# Designing an antibody Fv against a PucR family regulator

How does an antibody grip a surface where charged arginines, polar amides and exposed backbone lie beside aromatic rings? Polar groups that give up water need new partners, while rings need close packing. This site, formed by helices and loops of a PucR family transcriptional regulator from an unclassified Arthrobacter, poses both problems at once.

Target sequence, possibly one domain of the protein: MRHGERVNAPAKLSLTSLLLTAKDVPIHDLAAEALGPLQKFDRTNRGELVTTLREYFKLDGSVGAVAESLGLHRNTVRYRLQQITELSGYDPTVTGDRVQLWIALIALELA

Starting Fv: VH: QVQLQQSGPELVRPGVSVKISCKGSGYTFKYSVMHWVKQSHAESLEWIGVISDDDGETNYNQKFKDKATMTVDISSSTAYLELARLTSEDSAIYYCARIRLPTDTIAYWGQGTLVTVSS VL: DIVMTQTPKFLLVSAGDKVTITCKASQSIKNILTWYQQKPGQSPKLLIYYASYRHAGVPDRFTGSGYGTDFTFTISTVQAEDLAVYFCQQRLNGKYTFGGGTKVEIK

Here is the predicted structure of the unmutated complex.
């Protein structure tokens, strides 16, 4: 994911890159609101919710691929996705919510 | 508290089948799975497989694929292990077991079912 | 298939001794290794998961360490009630493989 590109980029602009580099947009606050509860859960319970969410996006939402990647049963991945929904308020299996979580995750990694 | 109650000991002749039950309580079935483990002697634990409580989907250790059949009855909260064409090598203690979510770490074990195949 | 090689097979020790058990995996299993204790006549009991985390209620004398292929389980000061068979177990890729077990006896 690129950031900081202005209109002088050679190929095409990413809407995500433009949003993440926009001046006066509180991206880190928005990311903290969405992902903060997951990070808190992971710290207090030695959990892997943020990792699971990252793998979920990396593997194009394939529960089976995430399960294989993390060495888990697919039902454990489904349980974690439910926990992510309950704690963040966003359901990663629903397109609009998935975009919110994905942008938040990218913003967290750029901070 | 998760509790797993297995059926009692079986003494059977070679060549027949046996079906072991494991009744569970104290957990939510939506994402639950049941593992089965064979113990031939004190220093031998072997994983047989796992079955999903919700849809009955199975994943077997290939060693047991032609020996064991796992099923579930969601309405009675009971999992079953059927062992076919028994030989003396199938004499063992068989455990049902469950993971502690959100990990896949097996943490809850039944009391075990002794199967003895008389030669 | 991932093979787990557990050593030693047998230990005869005195109360207060340090016990060290090792497991080697045939390929990397990261930290996805579990240690179980099975006392005579009982079902296995979870002691340590993810190589080093003690399960709730497990005494501090039980520790584990390792990553990749080489794992160590230690009882710092063995007690009479620690007489048991100990197993490592890996679960990478959703397939569960146990080590061959280590019988610990107290003289």
């Amino acid at each position: 994911m690129r950031h900081g590109e202005r209109v002088n980029a050679p190929a095409k602009l990413s809407l995500t890159s433009l949003l993440l580099t926009a001046k006066d947009v509180p991206i880190h606050d928005l990311a903290a609101e969405a992902l903060g509860p997951l990070q808190k859960f992971d710290r207090t319970n030695r959990g892997e919710l943020v990792t699971t969410l990252r793998e979920y996006f990396k593997l194009d939402g394939s529960v089976g691929a995430v399960a294989e990647s993390l060495g888990l049963h697919r039902n454990t991945v489904r349980y974690r996705l439910q926990q992510i929904t309950e704690l963040s308020g966003y359901d990663p299996t629903v397109t609009g919510d998935r975009v919110q979580l994905w942008i938040a995750l990218i913003a967290l990694e750029l901070a | 508290q998760v509790q797993l109650q297995q059926s009692g000991p079986e003494l059977v002749r070679p060549g027949v089948s046996v079906k072991i039950s494991c009744k569970g309580s104290g957990y939510t079935f939506k994402y639950s799975v049941m593992h089965w483990v064979k113990q031939s002697h004190a220093e031998s634990l072997e994983w047989i497989g796992v079955i999903s409580d919700d849809d009955g989907e199975t994943n077997y250790n290939q060693k047991f694929k032609d020996k064991a059949t796992m099923t579930v009855d969601i309405s009675s909260s009971t999992a079953y292990l059927e062992l076919a064409r028994l030989t003396s090598e199938d004499s063992a203690i068989y455990y049902c077991a469950r993971i502690r979510l959100p990990t896949d770490t097996i943490a809850y074990w039944g009391q075990g079912t002794l199967v003895t195949v008389s030669s | 298939d991932i093979v787990m090689t557990q050593t030693p097979k047998f230990l005869l020790v005195s109360a207060g001794d340090k016990v060290t058990i090792t497991c080697k995996a045939s390929q990397s299993i990261k930290n996805i290794l579990t240690w179980y204790q099975q006392k005579p006549g009982q079902s296995p009991k979870l002691l340590i998961y993810y190589a080093s985390y003690r399960h709730a209620g497990v005494p501090d004398r039980f520790t584990g360490s390792g990553y990749g292929t080489d794992f160590t389980f230690t009882i710092s000061t063995v007690q009479a009630e620690d007489l048991a068979v100990y197993f490592c177990q890996q679960r990478l890729n959703g397939k569960y493989t146990f080590g061959g077990g280590t019988k610990v006896e107290i003289k």

Residues are numbered sequentially along each chain. All structures and binding effects here, however reasonable they look, are computed rather than measured. Each design is built on and compared with the baseline, the best design so far.

1. Heavy-chain S52D replaces a CDR-H2 serine that hydrogen-bonds to target H73 and R74. Heavy-chain P102V replaces a CDR-H3 proline that rests against target Y79 and makes a backbone hydrogen bond with R80. Predicted binding is greatly reduced. No reliable complex emerges, so neither substitution can be singled out.

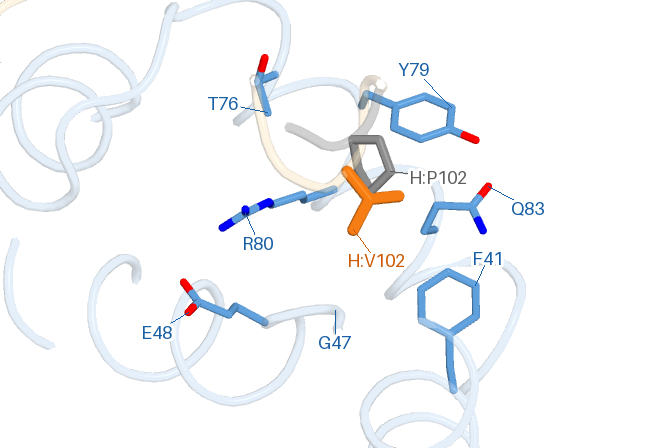
Heavy-chain P102V, with the old side chain gray, the new one orange, and target residues including F41, Y79 and R80 blue. Each close-up shows one of several predicted models, with close polar atoms joined by dashes; the text goes by what most predictions agree on, which may be fewer bonds.

2. Heavy-chain Y31N changes a CDR-H1 tyrosine that lies against target R78, Y79 and Q82 and hydrogen-bonds to Q82. Heavy-chain D55G changes a salt-bridge partner of target R74. The design is expected to be a much weaker binder, and its placement is uncertain. Giving up a broad ring and a charge pair together probably costs too much.

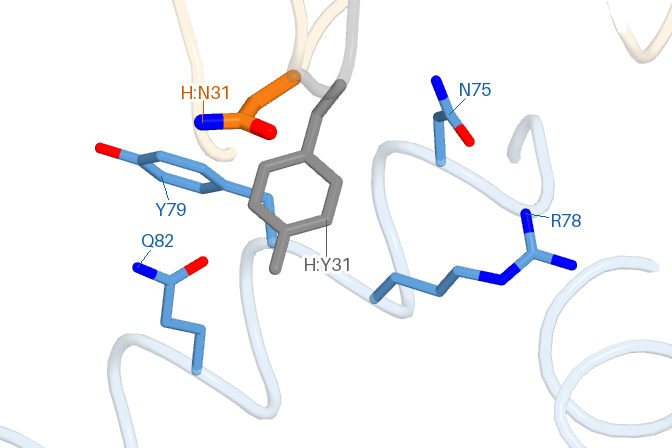
Heavy-chain Y31N beside target N75, R78, Y79 and Q82.

3. Heavy-chain D54G joins light-chain I32Y, Y50K and R91G. Of the old residues, only light-chain R91 has a firm contact, a hydrogen bond to the target G71 backbone. This design underperforms in silico. Light-chain Y32 gains packing and a hydrogen bond with target L70, and light-chain K50 pairs with target E48. Those gains may not repay the loss of the arginine's bond and of another between heavy-chain S52 and target H73.

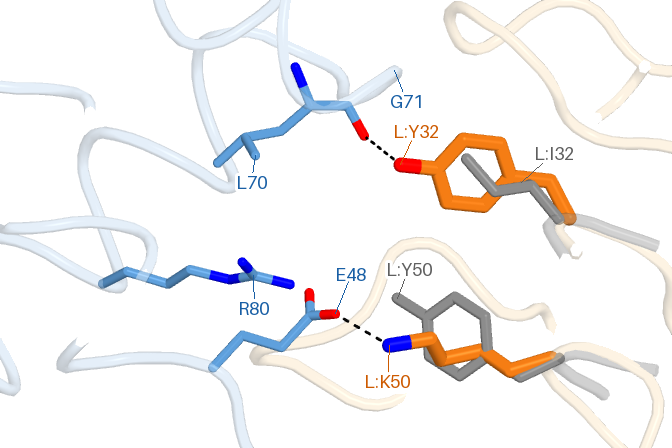
Light-chain Y50K and I32Y with target E48, L70, G71 and R80.

4. Heavy-chain Y31D and D104L accompany light-chain Y53E and G94H. Heavy-chain Y31 covers the helix around target Y79, while heavy-chain D104 touches target L72 and hydrogen-bonds to T76 and the H73 backbone. Light-chain Y53 leans on target R46, and light-chain G94 grazes target G71. The result is a far poorer predicted binder with no dependable pose. One possible cause is that leucine cannot supply the aspartate's hydrogen bonds.

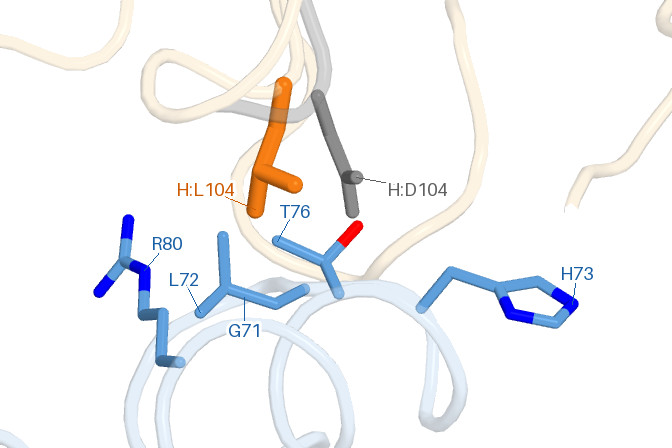
Heavy-chain D104L, laid onto the baseline pose near target L72, H73 and T76.

5. Still on the starting Fv, heavy-chain F29S and P102N are combined with light-chain K30R and G94Q. Only the proline has substantial contacts, with target Y79 and R80. Predicted binding is improved, and all four substitutions enter the baseline. Heavy-chain N102 keeps the backbone bond with target R80, meets F41 and hydrogen-bonds to Q83. Light-chain R30 bonds to the target S69 backbone, and light-chain Q94 bonds to the target G71 backbone while resting on L72 and H73. These polar links plausibly outweigh some lost CDR-H3 packing, though individual contributions are unresolved.

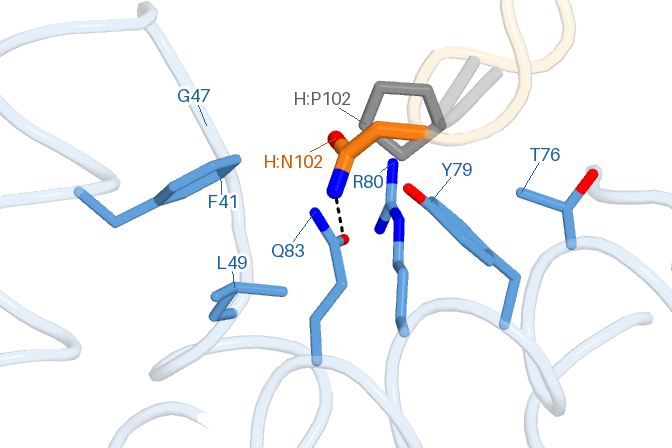
Heavy-chain P102N among target F41, Y79, R80 and Q83.

6. Heavy-chain S32D alters a CDR-H1 serine that only brushes target N75. The design outperforms the baseline in silico and replaces it. The aspartate is just as peripheral, and a salt bridge between heavy-chain D54 and target R78 disappears, so contacts do not explain the gain. Longer-range attraction to the site's arginines is one possibility.

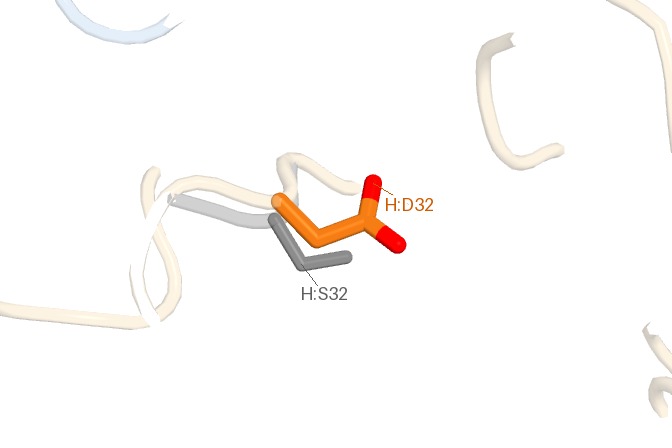
Heavy-chain S32D, with no target residue close enough to draw.

7. Heavy-chain Y31H and V33A shrink two CDR-H1 residues: the tyrosine now lies against target N75, R78 and Y79, and the valine against H73. A much weaker binder is expected. Histidine retains the tyrosine's partners, but alanine no longer reaches target H73, and heavy-chain S29 and N102 lose their packing. A looser overall fit is the likely cost.

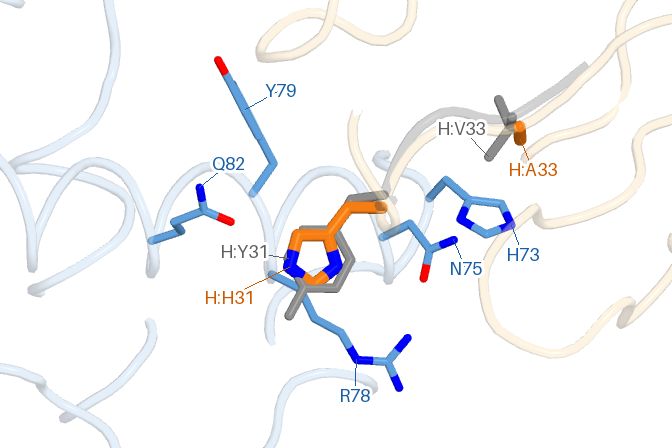
Heavy-chain Y31H and V33A facing target H73, N75, R78 and Y79.

8. Heavy-chain N102P restores proline where asparagine contacts target F41, R80 and Q83, and light-chain N31R changes a residue with no stable contact. Predicted binding is reduced. Proline keeps the backbone bond with target R80, trades F41 for Y79 and loses the Q83 hydrogen bond. The new arginine finds no partner, so suspicion falls on the missing heavy-chain amide, though it is not tested alone.

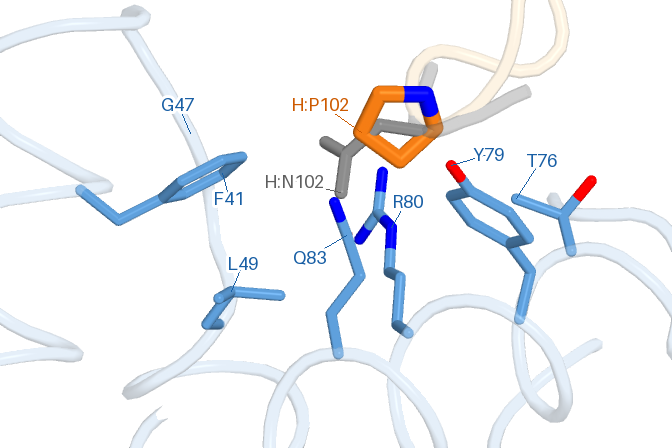
Heavy-chain N102P near target F41, Y79, R80 and Q83.

9. Heavy-chain V33F enlarges the side chain that sits against target H73. The design underperforms badly in silico. Phenylalanine reaches both target H73 and N75, while heavy-chain N102 loses touch with target F41. The ring may be too bulky here, shifting other loops even as it adds a contact.

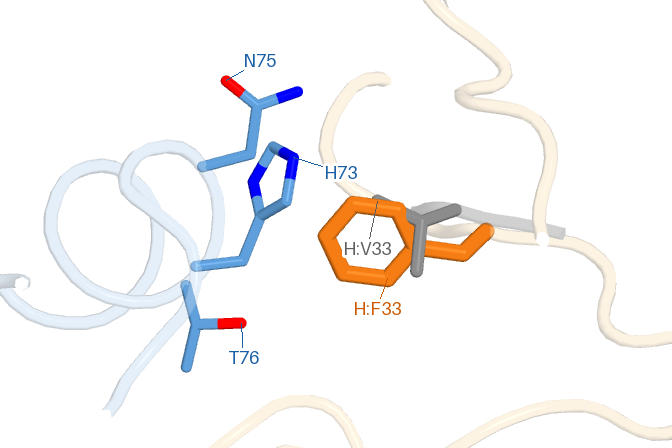
Heavy-chain V33F beside target H73, N75 and T76.

10. Heavy-chain Y31S, I99K and L101G come with light-chain Q94H. The tyrosine and leucine both contact target Y79, the isoleucine skims T76, and the glutamine rests on L72 and H73. Predicted binding is sharply reduced, and the complex cannot be modelled with confidence. Stripping two large side chains from around target Y79 is a plausible cause.

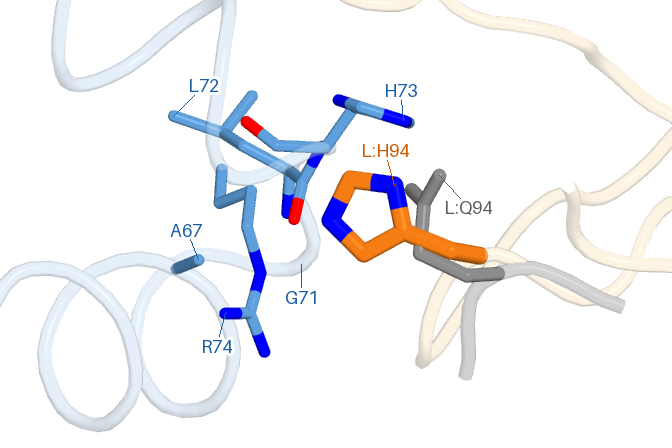
Light-chain Q94H, laid onto the baseline pose near target G71, L72 and H73.

11. Heavy-chain L101F puts a ring where a CDR-H3 leucine meets target Y79. This is a poorer predicted binder. Phenylalanine still contacts that tyrosine, but light-chain R30 loses its bond to the target S69 backbone. The larger, flatter side chain may change how the whole Fv sits.

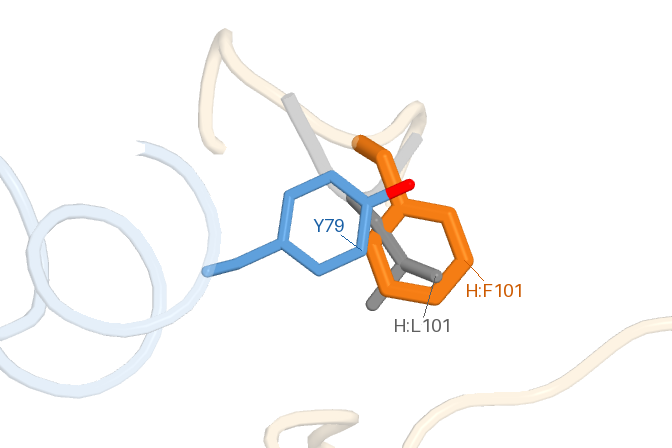
Heavy-chain L101F next to target Y79.

12. Heavy-chain I99V and T103E change two CDR-H3 residues at the fringe of the interface, the first near target T76 and the second near L72 and R80. The design is expected to be a stronger binder and becomes the baseline. Valine has no stable contact, and glutamate only grazes target N45 and R80. Elsewhere, heavy-chain Y31 and L101 gain backbone hydrogen bonds with target N75 and T76 respectively, and heavy-chain N102 reaches target Y79. The benefit seems indirect, perhaps through better loop seating or charge complementarity.

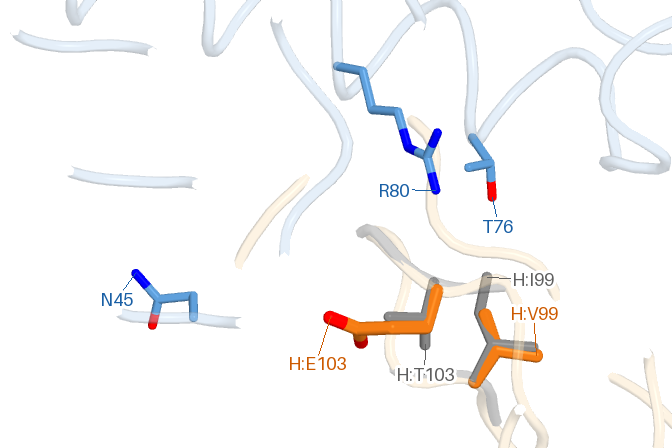
Heavy-chain T103E and I99V with target N45, T76 and R80.

13. Heavy-chain L101Y replaces the leucine that engages target T76 and Y79, and light-chain R54G removes an arginine in marginal contact with target R46. Predicted binding is much reduced, with no trustworthy pose. A ring at heavy-chain 101 may again fit poorly, although the glycine could also loosen CDR-L2.

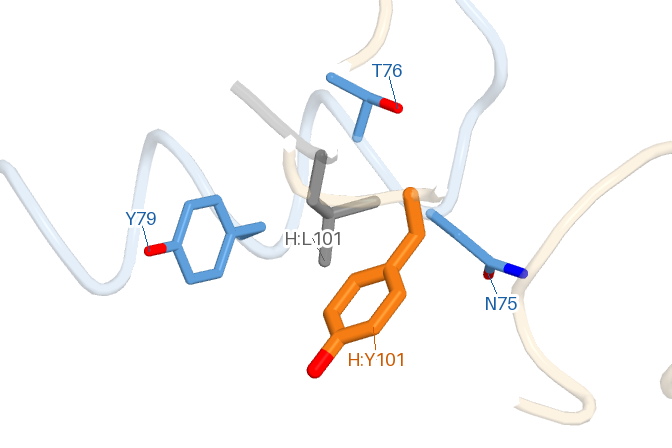
Heavy-chain L101Y near target N75, T76 and Y79.

14. Heavy-chain Y31F, at the ring spanning target N75, R78, Y79 and Q82, is combined with light-chain Y50I, Y53G and R91K. Light-chain Y50 is peripheral, whereas the other two engage target R46 and G71 respectively. The combination underperforms in silico. Phenylalanine preserves the tyrosine's contacts, but isoleucine makes none, glycine gives up the packing and lysine misses the hydrogen bond. The light-chain losses look the likelier cause, though some other heavy-chain contacts also slip.

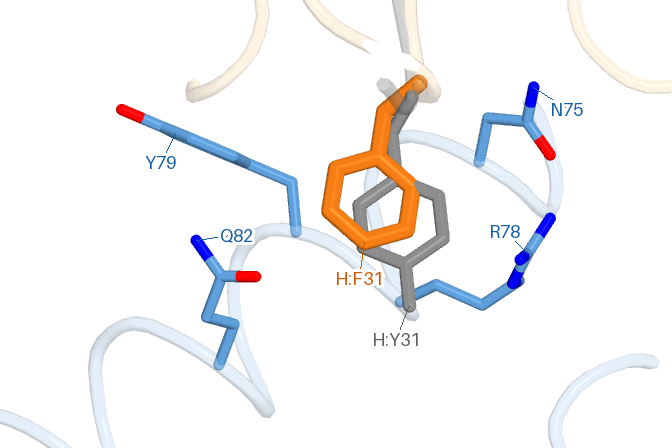
Heavy-chain Y31F against target N75, R78, Y79 and Q82.

15. Light-chain Y53L exchanges the CDR-L2 ring lying on target R46 for a branched aliphatic group. Predicted binding is essentially unchanged, and the baseline keeps its tyrosine. Leucine covers the same arginine, which suggests that nonpolar bulk is enough here.

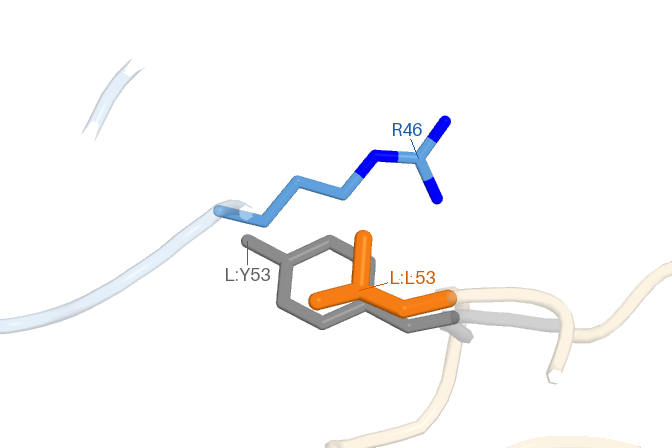
Light-chain Y53L alongside target R46.

16. Heavy-chain N102T replaces the asparagine contacting target F41, Y79, R80 and Q83. The design is expected to be a weaker binder. Threonine holds on to target F41 and R80 but loses Y79 and the Q83 hydrogen bond. Although polar, it probably lacks the amide's reach.

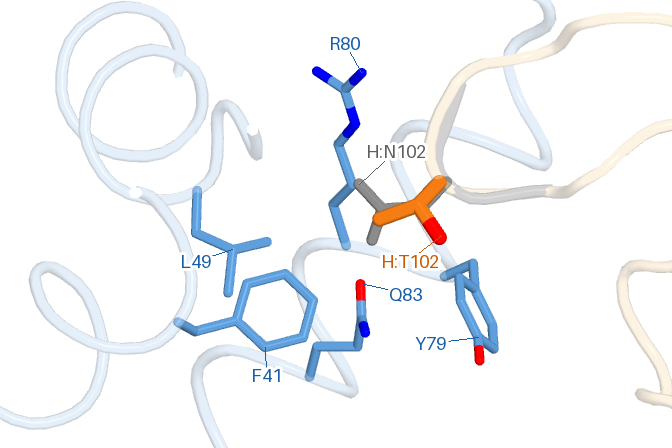
Heavy-chain N102T among target F41, Y79, R80 and Q83.

17. Heavy-chain S29L, D32S and N102P are joined by light-chain I32L. The old serine touches target Y79, the asparagine spans F41, Y79, R80 and Q83, and the other two residues are peripheral. Predicted binding is reduced. Proline retains all but the target Q83 bond, heavy-chain L29 makes no stable contact, and heavy-chain Y31 and L101 lose their backbone bonds. Together with the removed negative charge, these losses may outweigh the contacts gained elsewhere.

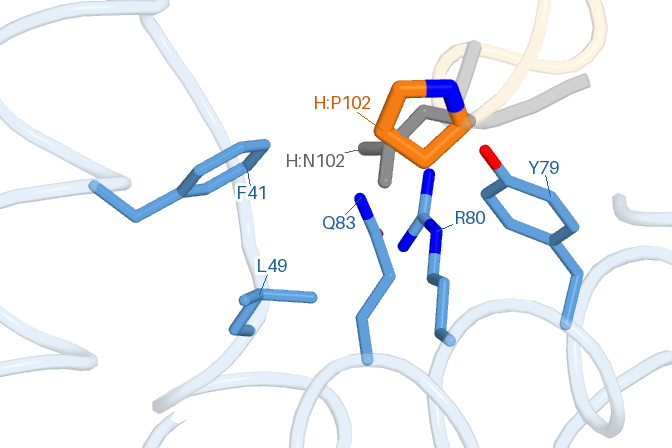
Heavy-chain N102P with target F41, L49, Y79, R80 and Q83.

The best overall is design 12, a far better predicted binder than the starting Fv, with a confidently modelled interface. It carries heavy-chain F29S, S32D, I99V, P102N and T103E, plus light-chain K30R and G94Q.

Final Fv: VH: QVQLQQSGPELVRPGVSVKISCKGSGYTSKYDVMHWVKQSHAESLEWIGVISDDDGETNYNQKFKDKATMTVDISSSTAYLELARLTSEDSAIYYCARVRLNEDTIAYWGQGTLVTVSS VL: DIVMTQTPKFLLVSAGDKVTITCKASQSIRNILTWYQQKPGQSPKLLIYYASYRHAGVPDRFTGSGYGTDFTFTISTVQAEDLAVYFCQQRLNQKYTFGGGTKVEIK

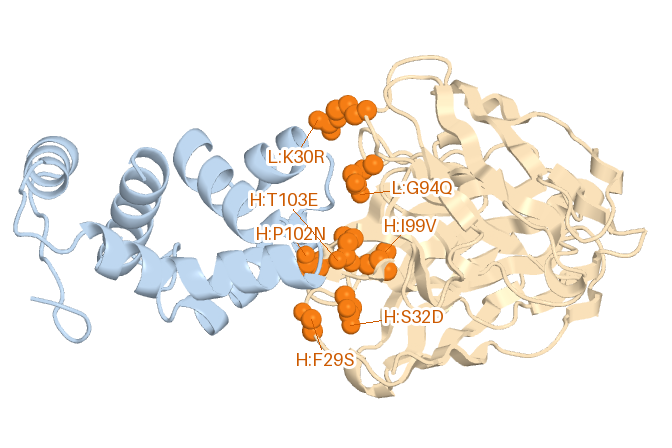
The final complex, with the target pale blue, the binder pale orange and side chains that differ from the start as orange spheres.

The predictions favor a binder that surrounds target Y79 with closely fitted heavy-chain side chains: a tyrosine-like ring at 31, leucine at 101, a small serine at 29, and asparagine at 102 to reach target Q83. Compact heavy-chain V33 suits target H73. Heavy-chain S52, D55 and E57 offer oxygen atoms to target R74, while heavy-chain D54 and D104 hydrogen-bond to target N75 and the H73 backbone. Extra negative charge is favored at heavy-chain 32 and possibly 103.

On the light chain, the predictions favor arginines at 30 and 91 to bond with the target backbone, glutamine at 94 against target L72 and H73, and either tyrosine or leucine at 53 over target R46. They argue against rings at heavy-chain 33 and 101, against replacing the amide at heavy-chain 102, and against trimming several established contacts at once.